The target is Dirigent protein 4 from Arabidopsis thaliana.

Target sequence: EYFSETRPITPKQLVVTNLHFFFHDTLTAPNPSAILIAKPTHTRGDNDSSPSPFGSLFALDDPLTVGPDPKSEKIGNARGMYVSSGKHVPTLTMYVDFGFTSGKFNGSSIAVFSRNTITEKEREVAVVGGRGRFRMARGVAQLNTYYVNLTNGDAIVEYNVTLYHY

Starting nanobody, numbered sequentially along the chain: QVQLVESGGALVQPGGSLRLSCAASGFTSSLLVYRWYRQAPGKEREWVAAILVSLDMTTYEDSVKGRFTISRDDARNTVYLQMNSLKPEDTAVYYCAASSWPGGGGSSGESDYDHWGQGTQVTVSS

Backbone model:
């Protein structure tokens, strides 16, 4: 039998924190912030040989900024991965830590593990935890695609995050 | 079989109009981005216009802004390039490319996920 110990706790005041920032996903050389690290092969011998992003896995280290301009104040980085997980409708699943490197939340982060319905301009993703000031956090981020470079797919996504934590 | 088929290319006088079509068939994944490219004889292929169909976002190469319009007919799974005020320098083979991934494509139009049509000839001359 494994060790365990259970104690009652004094209830703490739950608080709401709202965050707003812009997320910059750059796929193009010479300095991509997201890179393809695995993809399915097209040589399996099934009847469907169409190229498809389904199953492709990307690693990312995307800057977070105060405004939509990439030159605006950088406040952190989103680090992790996303996988193309929609067989028929383009869909990403994200596992991403949003870390802050300035301001009152410097050194803290929030964890997102969620479906991201990129075919919708506005959509939401779940905040499933956090670190530092955001320990035990739960919440939601409302995402709005601010800009897409249609030549290359580079994107800027606006985040409005509502967090419940202690 | 996945296919992109361009049509609508013709000989037209300067100042005239044409509408090109790019019809998609056989795809099991939704196509997210359509791009038009063109290639004049002896020249490199160049990007002309793009549409991100899920968000209805469009962008154009500078020399065609205000003259060309890219649009989509969801019911027919077809993308159009309406070309107005045509000039002799618009003479080229026009290609449609499409992908279920917004990345890639670039100014020369190469990515693992791109699909290409065969091209349609547009000739602008008196």
């Amino acid at each position: 039998e494994y060790f365990s110990e259970t104690r009652p706790i004094t209830p703490k005041q739950l608080v709401v924190t709202n965050l707003h920032f812009f997320f910059h996903d750059t796929l193009t050389a010479p300095n991509p912030s997201a890179i393809l690290i695995a993809k399915p092969t097209h040589t399996r011998g099934d009847n469907d040989s169409s190229p498809s992003p389904f199953g492709s896995l990307f690693a990312l280290d995307d800057p977070l900024t105060v405004g939509p301009d990439p030159k605006s104040e950088k406040i952190g980085n989103a680090r992790g991965m996303y996988v193309s997980s929609g067989k028929h409708v383009p869909t990403l699943t994200m596992y991403v830590d949003f870390g802050f490197t300035s301001g009152k939340f410097n050194g803290s982060s929030i964890a997102v593990f969620s479906r991201n319905t990129i075919t919708e301009k506005e959509r939401e993703v779940a905040v499933v935890g956090g670190r530092g000031r955001f320990r035990m956090a739960r919440g939601v981020a409302q995402l709005n695609t601010y800009y897409v470079n249609l030549t290359n797919g580079d994107a800027i996504v606006e985040y409005n995050v509502t967090l419940y934590h202690y | 079989q996945v296919q992109l088929v361009e049509s609508g290319g013709a000989l037209v006088q300067p100042g005239g109009s044409l509408r090109l079509s790019c019809a998609a068939s056989g795809f099991t994944s939704s196509l997210l981005v359509y791009r038009w490219y063109r290639q004049a004889p002896g020249k490199e292929r160049e990007w002309v216009a793009a549409i991100l169909v899920s968000l209805d976002m469009t962008t154009y190469e500078d020399s065609v802004k205000g003259r060309f319009t890219i649009s989509r007919d969801d019911a027919r799974n077809t993308v159009y390039l309406q070309m107005n005020s045509l000039k002799p320098e618009d003479t080229a083979v026009y290609y449609c490319a499409a992908s279920s991934w917004p990345g890639g494509g670039g100014s020369s139009g190469e990515s693992d996920y791109d699909h290409w049509g065969q091209g349609t000839q547009v000739t602008v001359s008196s």

Every structure and every effect on binding described here is a computer prediction, not a measurement.

The first design makes two swaps in the nanobody, M57R in CDR2 and P102F in CDR3, and the result is a large predicted loss. In the parent, meaning the best design so far, M57 lies against target V148, and P102 shares a backbone hydrogen bond with target G153. Afterwards the nanobody cannot be placed reliably. A charge beside valine or a bulky ring replacing a loop-stiffening proline could each be responsible, and neither swap is kept.

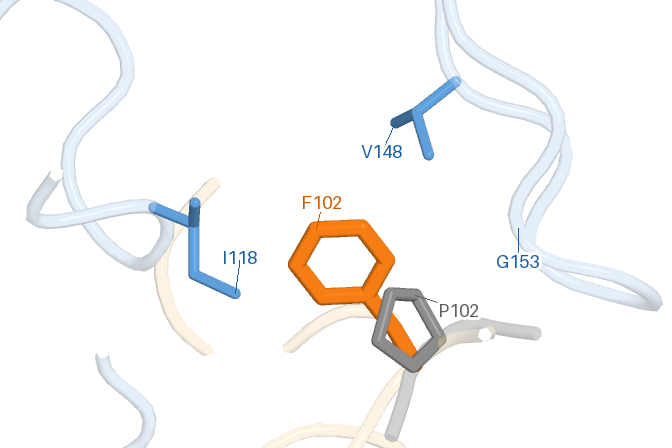
Binder swap P102F near target I118, V148 and G153, with the old side chain gray, the new one orange and target residues blue. The close-ups each come from a single predicted structure, whose polar contacts are dashed; a bond that most other predictions lack is treated as absent in the text.

Pairing R35H in CDR1 with S100R in CDR3 brings a predicted gain. Binder position 35 trades a hydrogen bond to the backbone of target L150 for contact with T151. Position 100 leaves target P53 and hydrogen-bonds to the target backbone at G86 and K87, a job that suits a long donor like arginine. The nanobody shifts, bringing its L32 against target T119 and its framework W47 against target T151. This design becomes the parent.

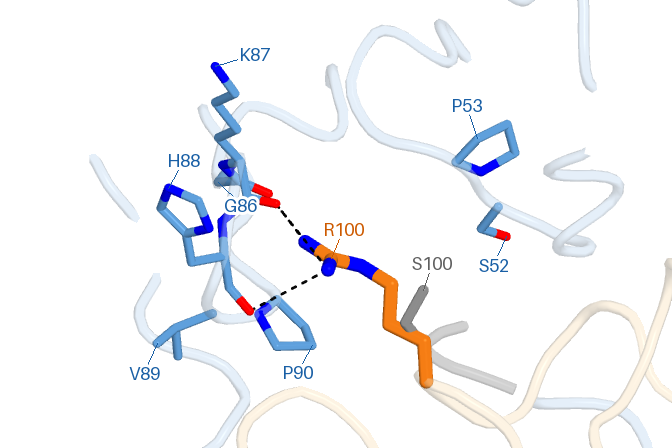
Binder swap S100R, with target P53 and the loop from G86 to P90.

With H35R, R100K and G103F, the design matches the parent in silico. Binder R35 and K100 only graze the target, giving up the contacts their predecessors made. In contrast, F103 settles among target P51, I118, V148, L150 and G153, where glycine made little contact. The added hydrophobic packing may offset what is lost, though the pose also moves. The parent stays.

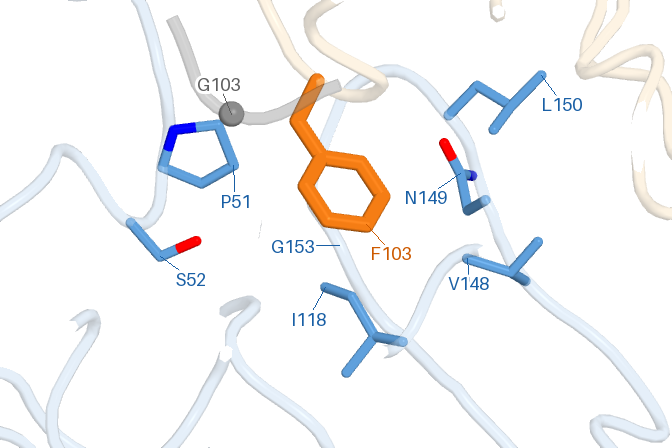
Binder swap G103F among target P51, I118, V148 and L150, with the old binder overlaid on the new pose.

Reverting R100S alone underperforms in silico. The serine returns to target P53, the hydrogen bonds to target G86 and K87 disappear, and the nanobody shifts so that its L32 leaves target T119 and its T59 leaves target L150. In this parent, then, arginine appears to help hold the pose, and it is retained.

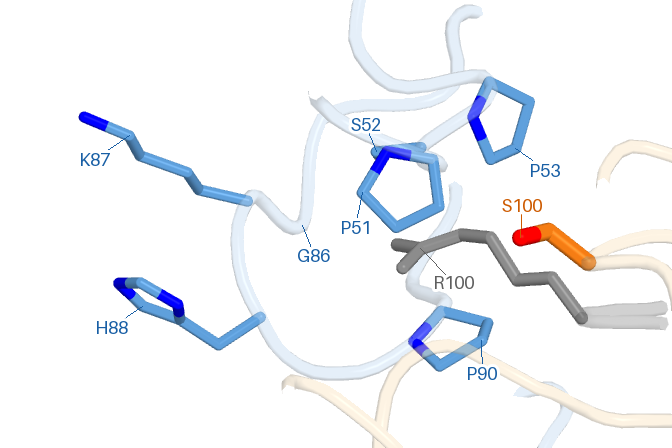
Binder swap R100S beside target P53, G86 and K87.

Combining H35R, L52D and R100S gives a large predicted loss. Binder R35 regains its hydrogen bond to target L150, while S100, in a shifted pose, bonds to target N47 and D48. In CDR2, D52 still meets target L150, but now offers a carboxylate where leucine offered a matching hydrocarbon. That mismatch is a plausible cost, although the design also undoes both earlier accepted swaps.

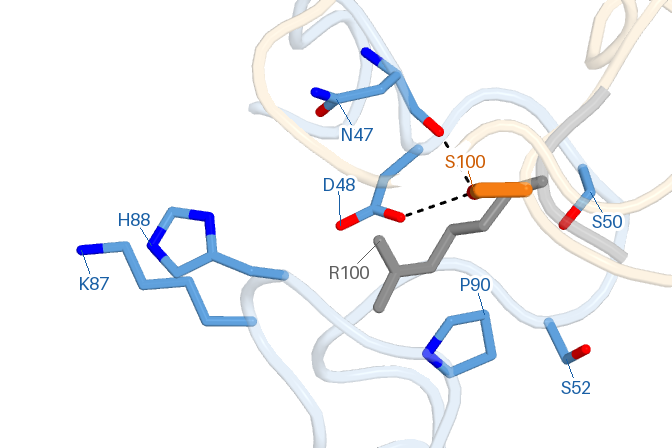
Binder swap R100S, with target N47, D48, K87 and H88.

The CDR3 pair W101M and D112S underperforms the parent in silico. Binder W101 rests against target P90, I118 and T119; methionine keeps I118 but otherwise turns to S52 and L92. Binder position 112 moves its backbone hydrogen bond from target S49 to S50 and picks up P51. Several CDR2 contacts fall away as the pose changes. A flexible chain may brace these target loops less well than a broad ring, but the two swaps cannot be separated here.

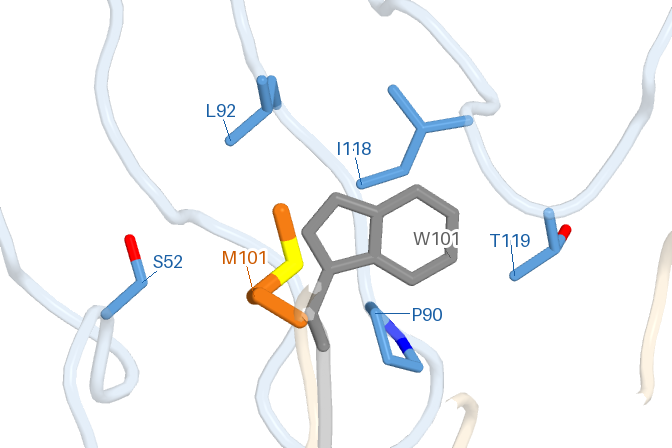
Binder swap W101M among target S52, P90, L92, I118 and T119.

Next come V33L in CDR1 with G104L and E110L in CDR3, for a predicted gain. The visible change is at binder position 104: glycine only brushes target P51, whereas leucine reaches the nonpolar side chains of target P53 and L92. Position 33 still just skims target L150, and position 110 has no lasting contact before or after. New hydrophobic packing is a reasonable explanation, but the pose shifts and no swap is tested alone. All three pass into the new parent.

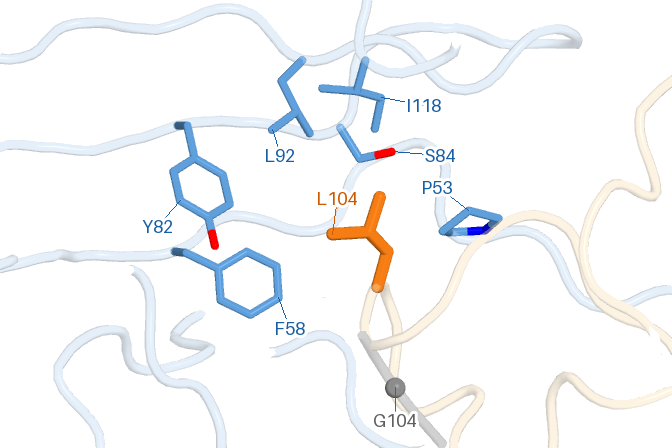
Binder swap G104L near target P53, F58 and L92, with the old binder overlaid on the new pose.

R100S is tried again on this parent, and it outperforms in silico. Here the binder's arginine touches target P53 and bonds to the backbone of K87, but also sits near the positive charge of target R44. Serine makes little contact itself. Binder S29 and S30, however, gain hydrogen bonds to the target backbone at K87 and H88, while binder L104 loses target L92. Removing arginine may relieve repulsion and let CDR1 engage that loop. The same swap has now gone both ways, so its value depends on the surrounding sequence. S100 is carried forward.

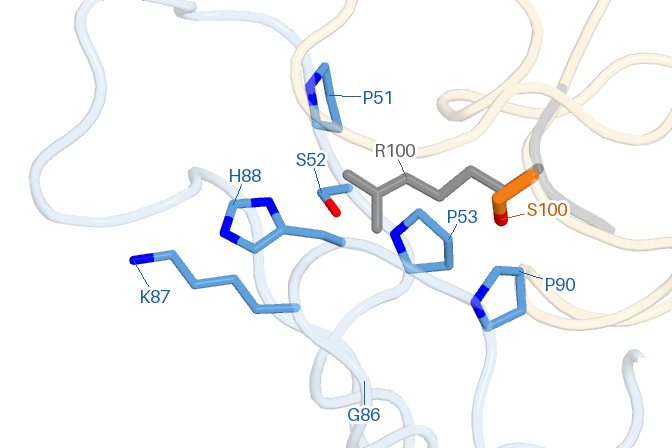
Binder swap R100S, with target P53, K87, H88 and P90.

A large predicted loss follows from M57R, W101Y and L104S. In the parent, M57 covers target V148 and L150, W101 lies against target P90, I118 and T119, and L104 meets target P53. All three positions become more polar at once, and no dependable pose remains. Both designs containing M57R have ended this way, which casts suspicion on it without isolating it.

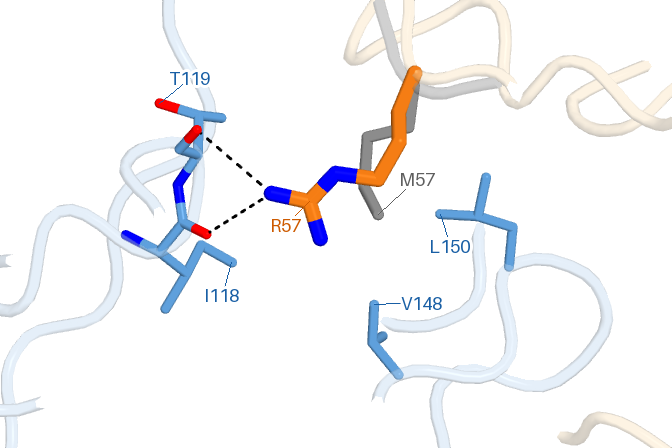
Binder swap M57R near target V148 and L150, with the old binder overlaid on the new pose.

L104F alone leaves predicted binding about unchanged. Leucine touches target P53 and uses its backbone to bond to target S56; phenylalanine keeps P53 and extends to target L92 and I118. Elsewhere, the salt bridge from binder D112 to target K39 is lost. The site seems to accept either hydrophobic side chain, with no net reward for extra size, and the parent keeps leucine.

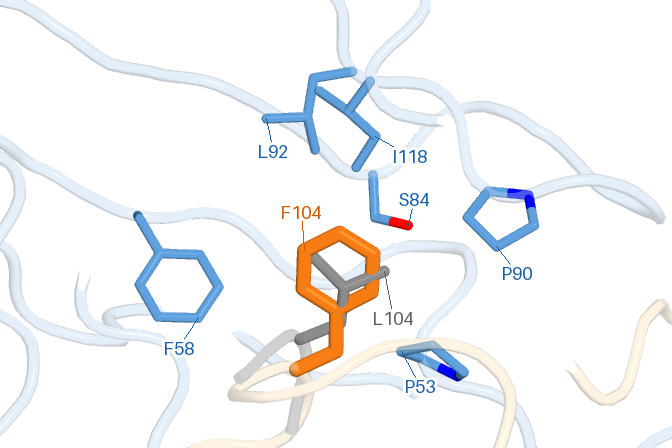
Binder swap L104F among target P53, F58, L92 and I118.

Two CDR2 swaps, I51L and S54H, underperform by a wide margin in silico. Binder position 51 loses a marginal contact with target L150, and position 54 touches target T119 as either residue, so the local contacts do not explain the result. The nanobody does move, separating its S29 and S30 from target H88 and its H35 from target T151, perhaps because CDR2 changes shape.

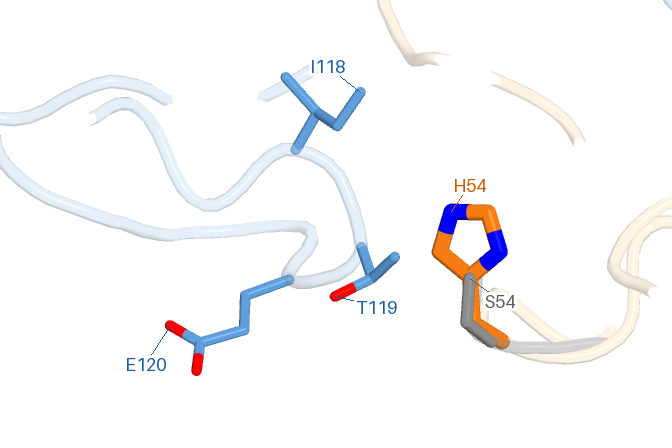
Binder swap S54H beside target I118, T119 and E120.

On its own, W101Y performs on a par with the parent in silico. Tyrosine preserves the contacts with target P90 and I118, gives up T119 and adds a hydrogen bond to the I118 backbone, while the binder's CDR1 contacts rearrange. Another aromatic ring can apparently do this job, which suggests that the earlier loss with W101Y depended on M57R, L104S or the combination. Tryptophan stays.

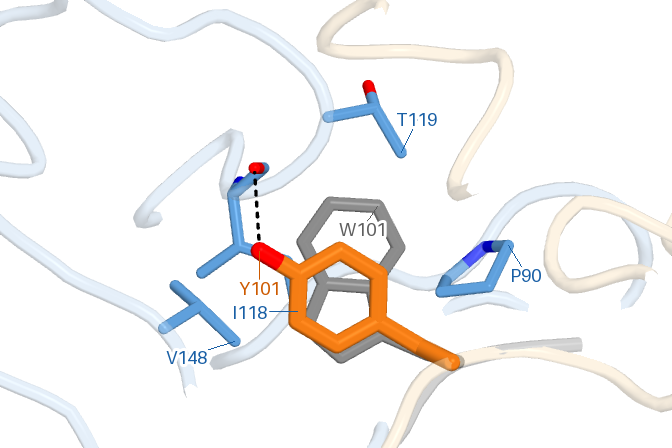
Binder swap W101Y, with target P90, I118 and T119.

T58I together with W101S produces a large predicted loss. Binder position 58 hardly reaches target L150 in either form. Serine at 101 abandons target P90, I118 and T119 for R44 and H88, and in the shifted pose binder S29 and S30 lose hydrogen bonds to target K87 and H88. Removing the ring is the likelier cause, since serine cannot cover the same nonpolar surface, though T58I may contribute.

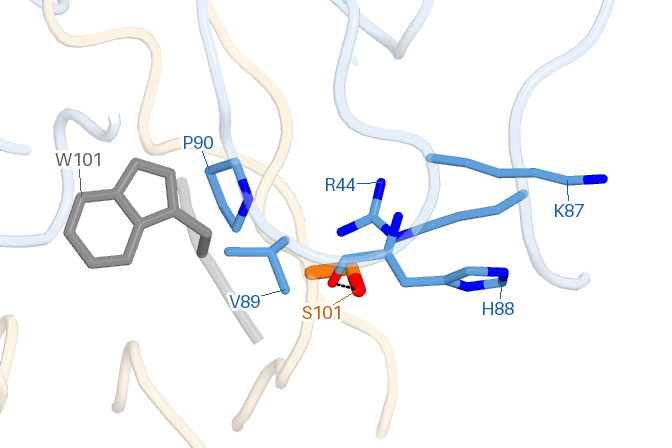
Binder swap W101S near target R44, H88 and P90, with the old binder overlaid on the new pose.

The design carrying L52Y and M57S underperforms heavily in silico. In the parent, both binder residues lean on target L150, and M57 also reaches target V148. The new complex is too uncertain to read contacts from. Tyrosine may crowd this patch, or serine may leave it uncovered.

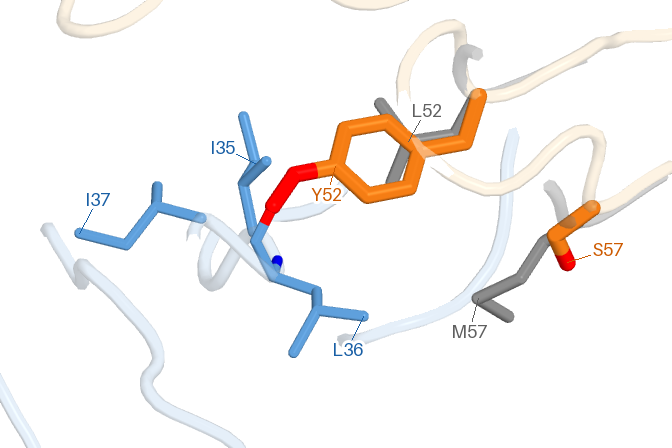
Binder swaps L52Y and M57S, with target I35, L36 and I37 and the old binder overlaid on the new pose.

Swapping in S54H, L55T and W101M brings a large predicted loss. The parent's S54, L55 and W101 together cover the target loop from I118 to K121, and with all three changed there is no trustworthy pose. S54H and W101M have each appeared in another losing design, but never alone, so the blame cannot be assigned.

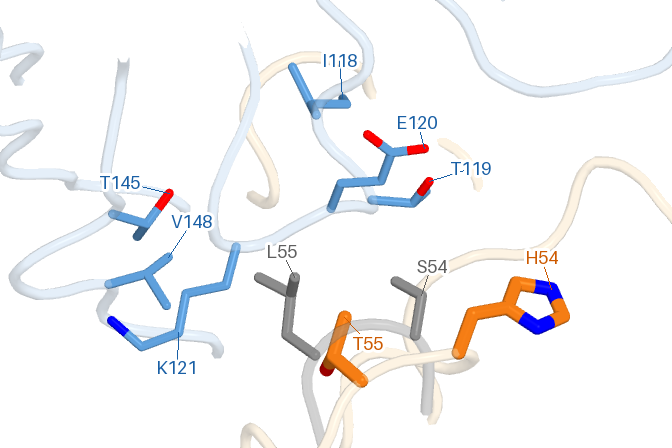
Binder swaps L55T and S54H beside the target loop from I118 to K121.

The best design overall is the parent produced by the second solo R100S swap. It differs from the start by V33L, R35H, G104L and E110L, and shows a large predicted gain over it, with a confidently modelled interface.

Its sequence: QVQLVESGGALVQPGGSLRLSCAASGFTSSLLLYHWYRQAPGKEREWVAAILVSLDMTTYEDSVKGRFTISRDDARNTVYLQMNSLKPEDTAVYYCAASSWPGLGGSSGLSDYDHWGQGTQVTVSS

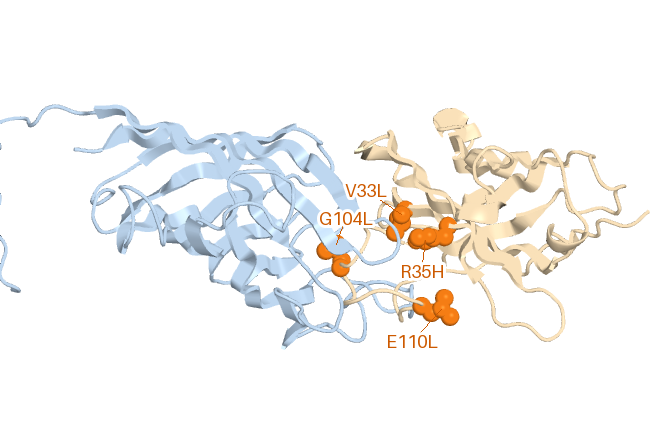
The whole final complex, target pale blue and binder pale orange, with the side chains from V33L, R35H, G104L and E110L as orange spheres.

Against this target, the predictions favor a binder that covers neighboring nonpolar patches. Target V148 and L150 call for hydrophobic CDR2 side chains such as L52 and M57, supported by binder A50 and T59, with binder H35 and W47 against target T151. Target P90 and I118 suit an aromatic ring at binder position 101, either tryptophan or tyrosine. Target P53 suits leucine or phenylalanine at binder position 104. Binder L33 and L110 have no clear interface role.

Around these patches, the favored design uses its small polar T28, S29 and S30 to hydrogen-bond with target K87 and H88, its S54 and L55 to cover target T119 to K121, and its D112 and Y113 to engage target K39 and the P51 to P53 loop. Once the three added leucines are present, serine is preferred to arginine at binder position 100. The predictions argue against charge at binder positions 52 and 57, serine at 57 or 104, histidine at 54 and loss of the ring at 101, although each of these warnings comes from swaps made in combination.